# Mutating a minibinder against a GIY-YIG nuclease family protein

The binder covered the edge of a β-sheet on a GIY-YIG nuclease family protein from Gammaproteobacteria, along with a proline-containing loop and parts of the neighboring helices. This surface offered backbone hydrogen bonds, small nonpolar side chains and a polar patch with an aspartate. All structures and binding outcomes described here were predicted by computer, and none was measured.

Target sequence: MSDEWHLYVLHCADGRLYAGISTDPQRRLGEHAAGGQRAAKALRGKGPFAVVFTQLIGSRAEAQRAEYRFKQLTRPQKNKVIDQACFNWLDDA

Starting binder sequence: MEVKIFELRAANMTLKLIYTPSDDKEEIRRVVRWAAGRLVRSLRRRGLEDEADEAMRRVERFLSQ

Folding the sequences together gives this model.
Amino acid sequence: MSDEWHLYVLHCADGRLYAGISTDPQRRLGEHAAGGQRAAKALRGKGPFAVVFTQLIGSRAEAQRAEYRFKQLTRPQKNKVIDQACFNWLDDA
Amino acid sequence: MEVKIFELRAANMTLKLIYTPSDDKEEIRRVVRWAAGRLVRSLRRRGLEDEADEAMRRVERFLSQ
């Protein structure tokens, strides 16, 4: 249960990437697309969305660290993670 | 609200677009082209040409709507 957290990355209509964590990325994407109270405020009005990356990370704490490290990457580095479909979030930044 | 889905999965890569009839069609096309382009390019670099060709066919079919 506690080790089911994923990192997921969305491509928004304006070209920006949004990173988040969830135990169920498909459900979370549906919440963002529906635009209700469960949608992240940063994503309201930013659709359509495409999930372009998911990776099972582990515990919530580990997923939070992975999310933080992903957000520190430059855009070319983020693109490389998406292209390789693998994020080595434990590597030194 | 009617939610529509376009999805590609190939090897360990995924693209899942969720959109509505009210979404701008040119924005939908731009998002799909960006995401699918990266997926296809990665498949070709790995030598997965049949998978890349199939993904391109599905994308072209979707974009022709």
């Amino acid at each position: 249960m506690s080790d089911e957290w994923h990192l997921y990355v969305l491509h928004c209509a304006d070209g920006r990437l949004y990173a988040g964590i969830s135990t169920d990325p498909q459900r979370r994407l549906g919440e963002h697309a529906a635009g209700g109270q469960r949608a992240a405020k940063a994503l309201r009005g930013k659709g359509p969305f495409a999930v372009v990356f998911t990776q099972l990370i582990g515990s919530r704490a580990e997923a939070q660290r992975a999310e933080y490290r992903f957000k520190q990457l430059t855009r070319p580095q983020k693109n490389k993670v998406i292209d390789q479909a693998c994020f080595n979030w434990l590597d030194d930044a | 609200m009617e939610v529509k889905i376009f999805e590609l999965r190939a090897a360990n890569m995924t693209l899942k677009l969720i959109y509505t009839p009210s979404d701008d069609k040119e924005e939908i096309r731009r998002v799909v082209r960006w995401a699918a382009g990266r997926l296809v390019r990665s498949l070709r670099r790995r030598g997965l040409e049949d998978e890349a060709d199939e993904a391109m066919r599905r994308v072209e079919r979707f974009l022709s709507q």

In the starting model, the binder's second strand paired with target Phe49 and Val51, while its first helix reached from target Pro48 to target Asp83. Each variant was compared with the parent sequence, meaning the best design up to that point.

## Variant 1

Alanine in place of Thr14, proline in place of Asp23 and lysine in place of Arg38 ranked far lower. No reliable complex emerged. In the parent, binder Arg38 had projected from the first helix to touch target Asn79 and form a salt bridge with target Asp83. Lysine keeps the charge but lacks arginine's broad hydrogen-bonding group, which may have mattered, although the strand and loop mutations could also have been responsible.

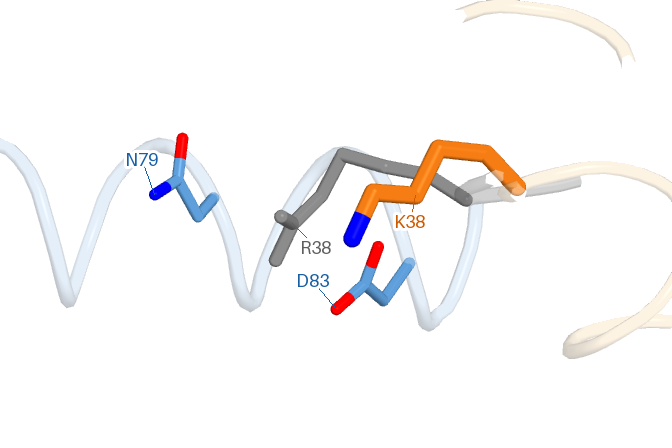
Lysine (orange) in place of Arg38 (gray), overlaid on the parent's pose, with target Asn79 and Asp83 in blue. These views use one predicted model apiece and draw its polar contacts as dashes; only those that persist from model to model count as bonds in the text.

## Variant 2

With phenylalanine in place of Leu17, methionine in place of Arg38 and tyrosine in place of Arg46, the binder ranked worse. Its placement became uncertain. Uncharged methionine could not supply the salt bridge to target Asp83, but its effect was inseparable from those of the two aromatic rings, both added where contact had been marginal.

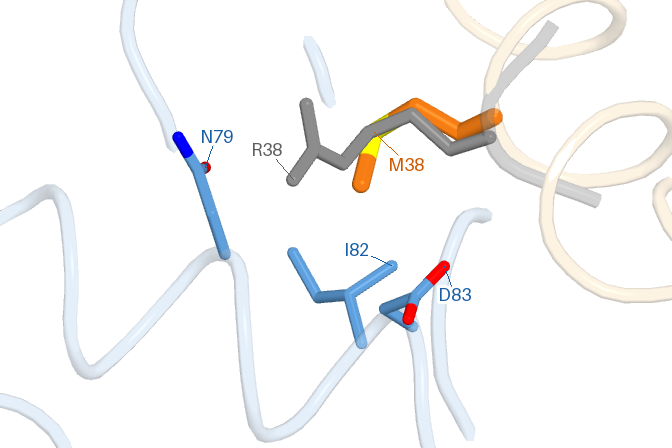
Methionine in place of Arg38, with target Asn79, Ile82 and Asp83.

## Variant 3

Valine in place of Met13, isoleucine in place of Asp23 and glutamate in place of Arg45 gave a large predicted loss. The model found no dependable binding arrangement. Binder Met13 and Arg45 had both met target Asp83, and binder Asp23 had rested on target Pro48. Turning the salt-bridging arginine into an acid plausibly replaced attraction with repulsion.

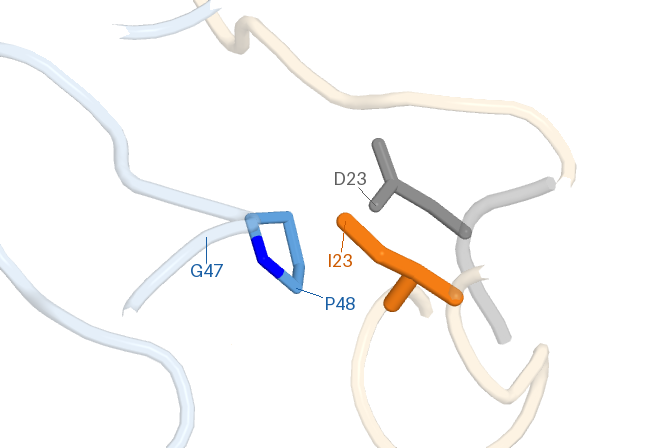
Isoleucine in place of Asp23, with target Gly47 and Pro48.

## Variant 4

Aspartate in place of Asn12 left the ranking essentially unchanged and was not kept. This binder loop residue had only grazed target Gln84 and Ala85, and aspartate made no lasting contact, so there was apparently little to lose.

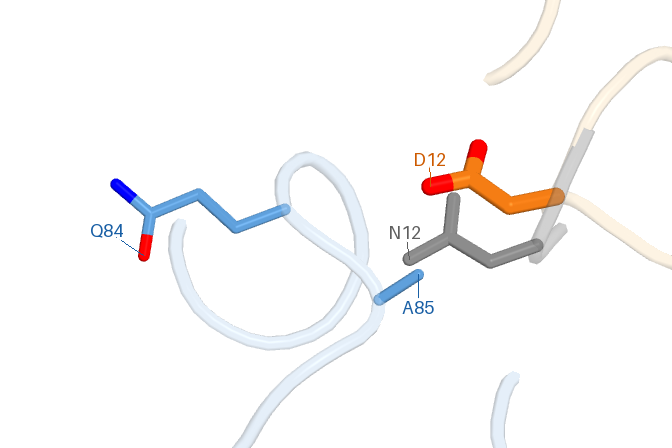
Aspartate in place of Asn12, with target Gln84 and Ala85.

## Variant 5

Methionine in place of Tyr19, leucine in place of Val31 and leucine in place of Arg45 ranked about level with the parent sequence, which stayed. On the first helix, binder Leu31 kept target Ala50 and exchanged target Ala13 for His11 and Phe49. Binder Leu17 gained packing, while Met19 and Leu45 had no persistent partner. The salt bridge from binder position 45 disappeared, as did a backbone hydrogen bond to target Phe49, so gains and losses may have cancelled.

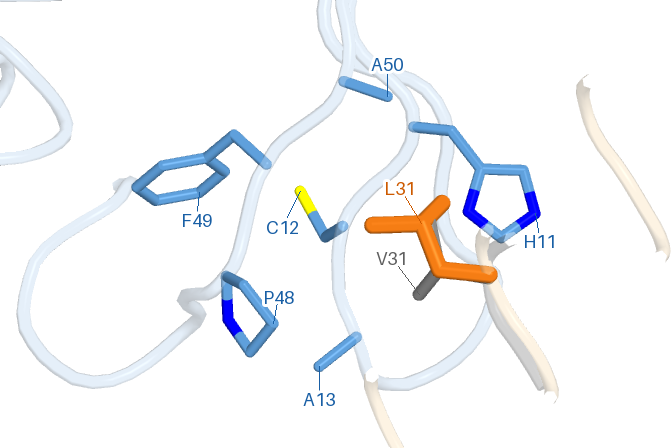
Leucine in place of Val31, with target His11, Ala13, Phe49 and Ala50.

## Variant 6

Isoleucine in place of Val3, methionine in place of Lys16 and glutamine in place of Tyr19 ranked higher, and all were carried forward. On the second strand, binder Met16 preserved the backbone hydrogen bond and packing with target Val51 and also reached target Gln26. A flexible, uncharged side chain probably suited this sheet edge. Binder Leu17 gained target Ala50, although binder Ile18 lost its backbone bond to target Phe49. The other two new residues made no regular target contact, but indirect contributions remained possible.

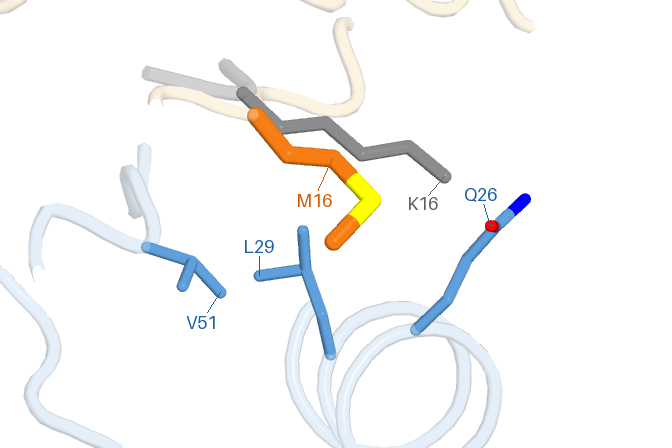
Methionine in place of Lys16, with target Gln26, Leu29 and Val51.

## Variant 7

Isoleucine in place of Leu15 made no appreciable difference to the ranking, so the parent sequence stood. Both isomers merely brushed the target strand around Val51. Elsewhere, the binder's helix gained contacts with target Ala13 and Val52 while binder Met13 left target Asp83, with no net benefit.

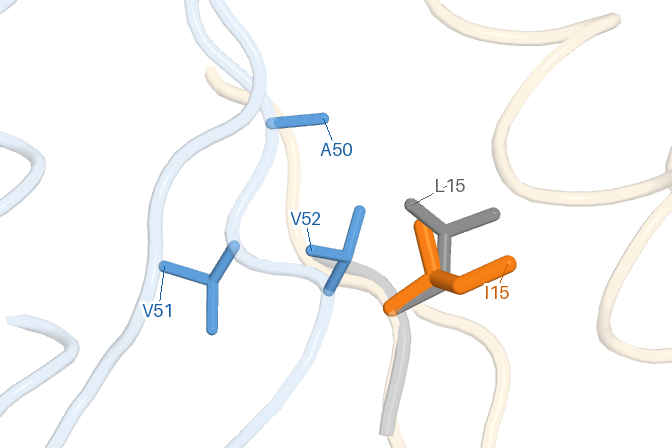
Isoleucine in place of Leu15, with target Ala50, Val51 and Val52.

## Variant 8

The combination of proline in place of Leu15, glutamine in place of Leu17 and arginine in place of Trp34 was strongly disfavored by the calculation. The binder could not be placed with confidence. Proline lacks a backbone amide hydrogen and may have distorted the pairing strand. Polar side chains also replaced binder Leu17, which had lain against target Phe49 and Ala50, and binder Trp34, which had covered target His11.

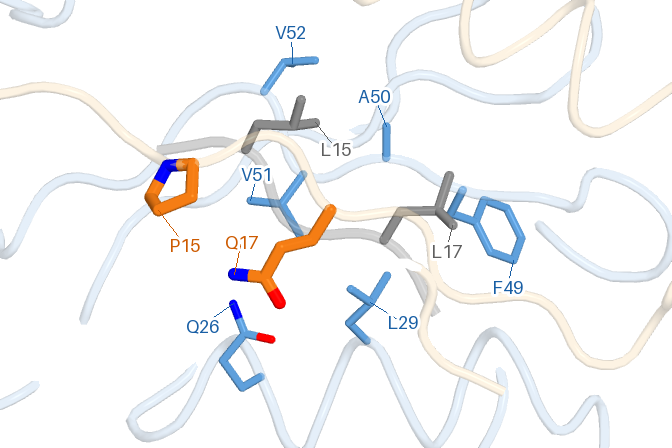
Glutamine in place of Leu17 and proline in place of Leu15, with target Phe49 through Val52.

## Variant 9

Leucine in place of Thr14, tyrosine in place of Ile28 and lysine in place of Arg38 ranked far worse. No trustworthy complex was predicted. Tyrosine may have been too bulky where binder Ile28 had met target Pro48. Lysine again accompanied a loss at the position facing target Asn79 and Asp83, though again alongside other mutations.

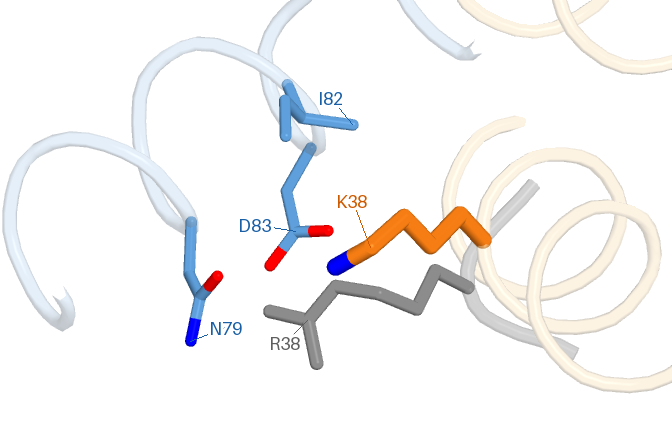
Lysine in place of Arg38, overlaid on the parent's pose, with target Asn79, Ile82 and Asp83.

## Variant 10

Valine in place of Asn12, alanine in place of Leu17 and valine in place of Ile28 produced a steep predicted loss. The binding geometry was unresolved. Shortening binder Leu17 and Ile28 probably thinned the nonpolar cover over target Pro48, Phe49 and Ala50. In this parent, binder Asn12 had also hydrogen-bonded to the backbone of target Ala85, which a valine side chain cannot do.

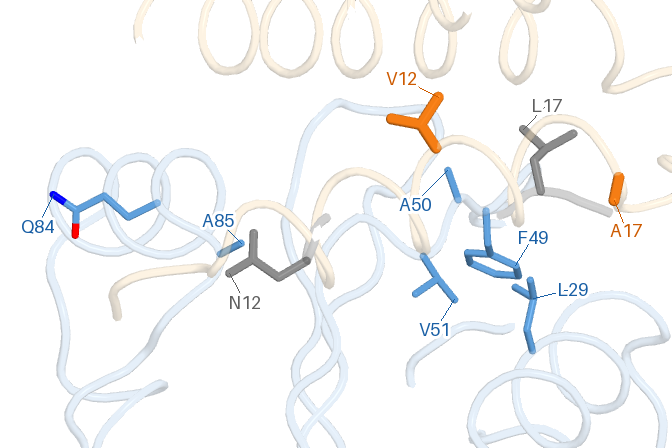
Alanine in place of Leu17 and valine in place of Asn12, overlaid on the parent's pose, with target Phe49, Ala50, Gln84 and Ala85.

## Variant 11

Aspartate in place of Glu27 was favored by the calculation and entered the parent sequence. This helix residue kept its contact with target Pro48 and added target Ala13. Binder Val31 also settled against that alanine, and binder Arg30 hydrogen-bonded to its backbone. Since the charge was unchanged, the shorter side chain probably let the helix fit the target loop more closely.

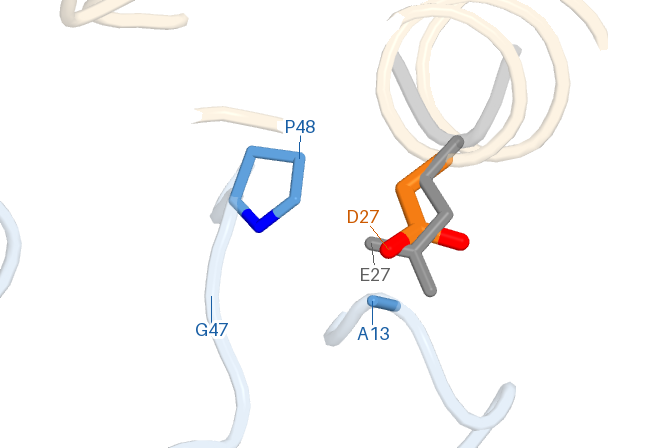
Aspartate in place of Glu27, with target Ala13, Gly47 and Pro48.

## Variant 12

Arginine in place of Glu7, tyrosine in place of Asp23 and leucine in place of Val32 brought a predicted gain, and all were retained. From the first strand, binder Arg7 hydrogen-bonded to target Gln26, which glutamate had scarcely reached. In the loop, binder Tyr23 turned a glancing contact into packing across target Ala33, Gly47 and Pro48, with a hydrogen bond to that alanine's backbone. Binder Leu32 stayed off the interface, so arginine and tyrosine were the likelier contributors, though neither was tested alone.

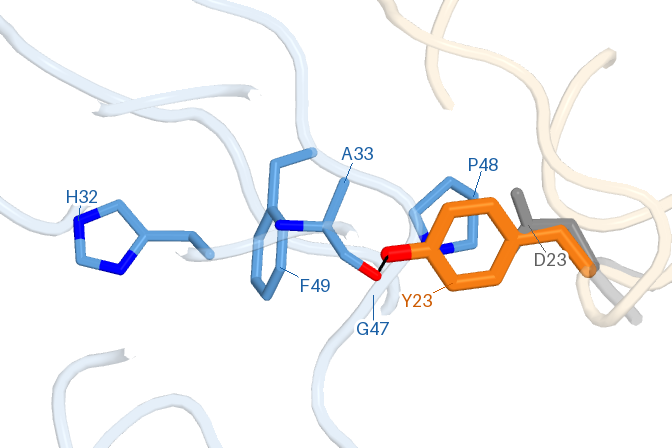
Tyrosine in place of Asp23, with target His32, Ala33, Gly47, Pro48 and Phe49.

## Variant 13

Carrying tyrosine in place of Val31, valine in place of Trp34 and asparagine in place of Arg46, this variant ranked much lower. It lacked a well-defined position on the target. Binder Val31 had fitted among target His11, Ala13 and Ala50, where a ring may have been too large. The other mutations shortened side chains that had reached target His11 and the backbone of target Asp83.

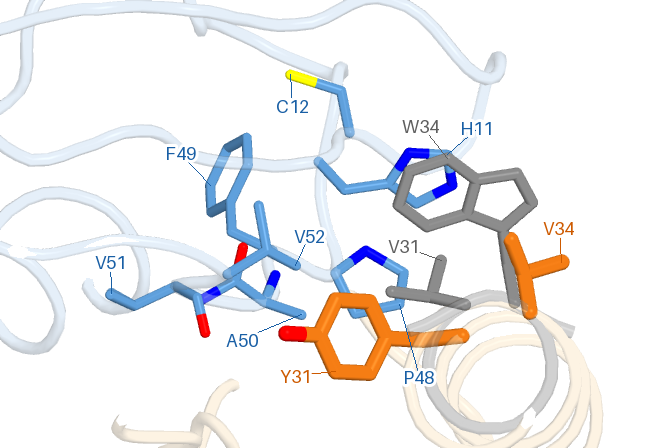
Tyrosine in place of Val31 and valine in place of Trp34, overlaid on the parent's pose, with target His11, Pro48, Ala50 and Val52.

## Variant 14

Asparagine in place of Ile18 ranked lower. On the binder's second strand, isoleucine had spanned target Leu29 and Ala33, whereas asparagine touched only the leucine. This isolated mutation suggested that the nonpolar face of the target helix preferred a hydrocarbon side chain to an amide.

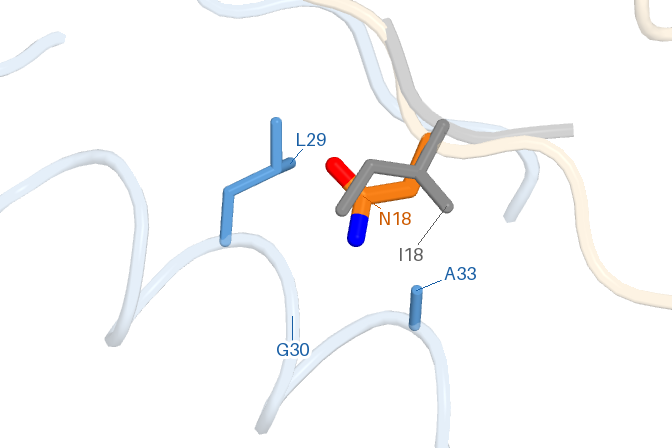
Asparagine in place of Ile18, with target Leu29, Gly30 and Ala33.

## Variant 15

Tryptophan in place of Thr14, leucine in place of Asp27 and tyrosine in place of Val31 were heavily disfavored together. Binder Trp14 kept a hydrogen bond to target Thr54, binder Leu27 stayed on target Pro48, and binder Tyr31 spread over target His11, Cys12, Ala13 and Pro48. However, packing on target Ala50 and Asn79 was lost, along with the hydrogen bond to target Ala33. The larger residues may have gained local contact by displacing the rest of the interface.

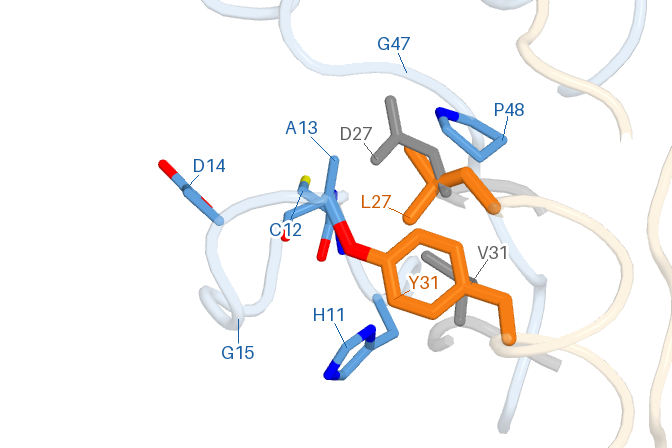
Tyrosine in place of Val31 and leucine in place of Asp27, with target His11, Cys12, Ala13 and Pro48.

## Variant 16

Leucine in place of Thr14, leucine in place of Met16 and glutamine in place of Trp34 resulted in a predicted loss. Binder Leu14 touched target Thr54 without the former hydrogen bond, and binder Leu16 no longer reached target Pro25. Binder Gln34 still met target His11. The strand mutations offered a plausible explanation, but contacts also shifted elsewhere, including losses at target Ala33 and Ala50.

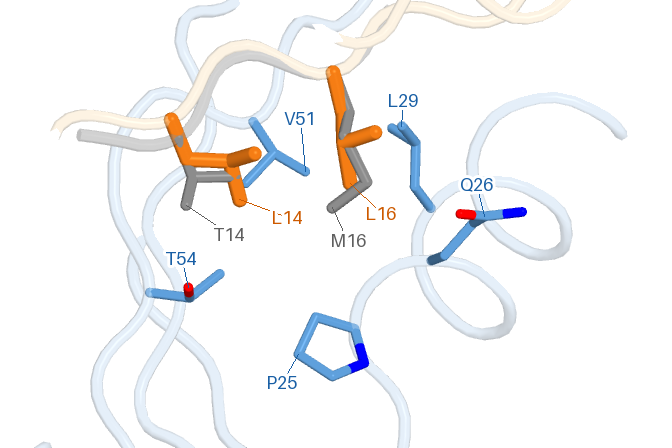
Leucine in place of both Met16 and Thr14, with target Pro25, Gln26, Leu29, Val51 and Thr54.

## Variant 17

Lysine in place of Arg29, leucine in place of Trp34 and histidine in place of Glu49 ranked better, and all were kept. None of these new helix residues held a steady contact with the target, and tryptophan's packing on target His11 was gone. Binder Arg38 gained a hydrogen bond to target Asn79 while nearing the like-charged target Arg75. That shift had also occurred in the disfavored variant 16, so the contacts did not explain the gain.

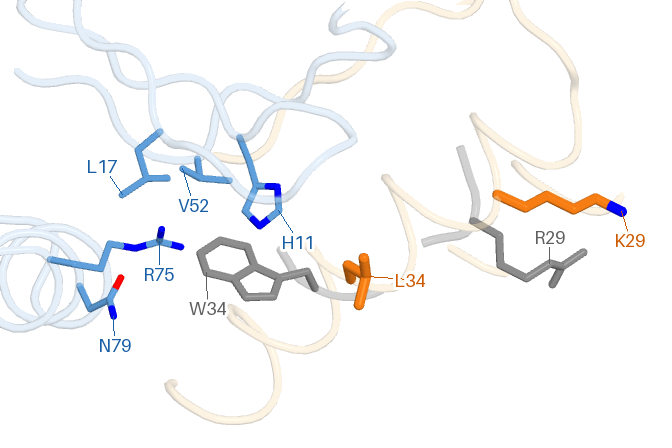
Leucine in place of Trp34 and lysine in place of Arg29, with target His11, Val52, Arg75 and Asn79.

## The final design and the target's preferences

Variant 17 was the overall best, combining the mutations of variants 6, 11, 12 and 17. It ranked far higher than the starting design, and its interface was predicted with confidence.

Final binder sequence: MEIKIFRLRAANMTLMLIQTPSYDKEDIKRVLRLAAGRLVRSLRRRGLHDEADEAMRRVERFLSQ

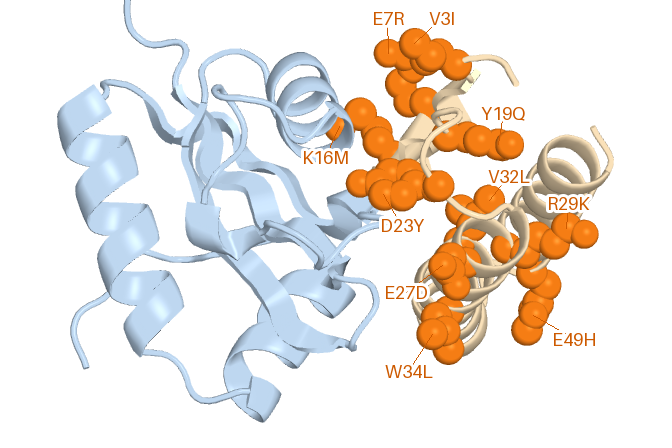
The final complex, with the target in pale blue, the binder in pale orange and side chains that differ from the start as orange spheres.

Along the sheet edge, the predictions favored a binder strand paired with target Val51 and bearing nonpolar side chains: a long, flexible Met16 toward target Pro25 and Gln26, and Ile18 against target Leu29. Hydrogen-bonding residues bordered this packing, with binder Thr14 meeting target Thr54 and binder Arg7 meeting target Gln26.

Around target Pro48 and Ala13, the favored binder had an aromatic hydrogen-bond donor at loop position 23, a short aspartate at 27, and medium or small aliphatic residues at 28 and 31. Its Arg30 and Ser42 bonded to the backbones of target Ala13 and Asp83, and its Arg38 supplied hydrogen bonds and a positive charge to target Asn79 and Asp83. A large ring at binder position 34 was dispensable.

The predictions argued most directly against polar asparagine at binder position 18. They also disfavored every variant that placed tyrosine at binder position 31, put proline in the pairing strand, or replaced binder Thr14, Leu17, Ile28 or Arg38. Those mutations always came in combinations, so their individual costs remained uncertain.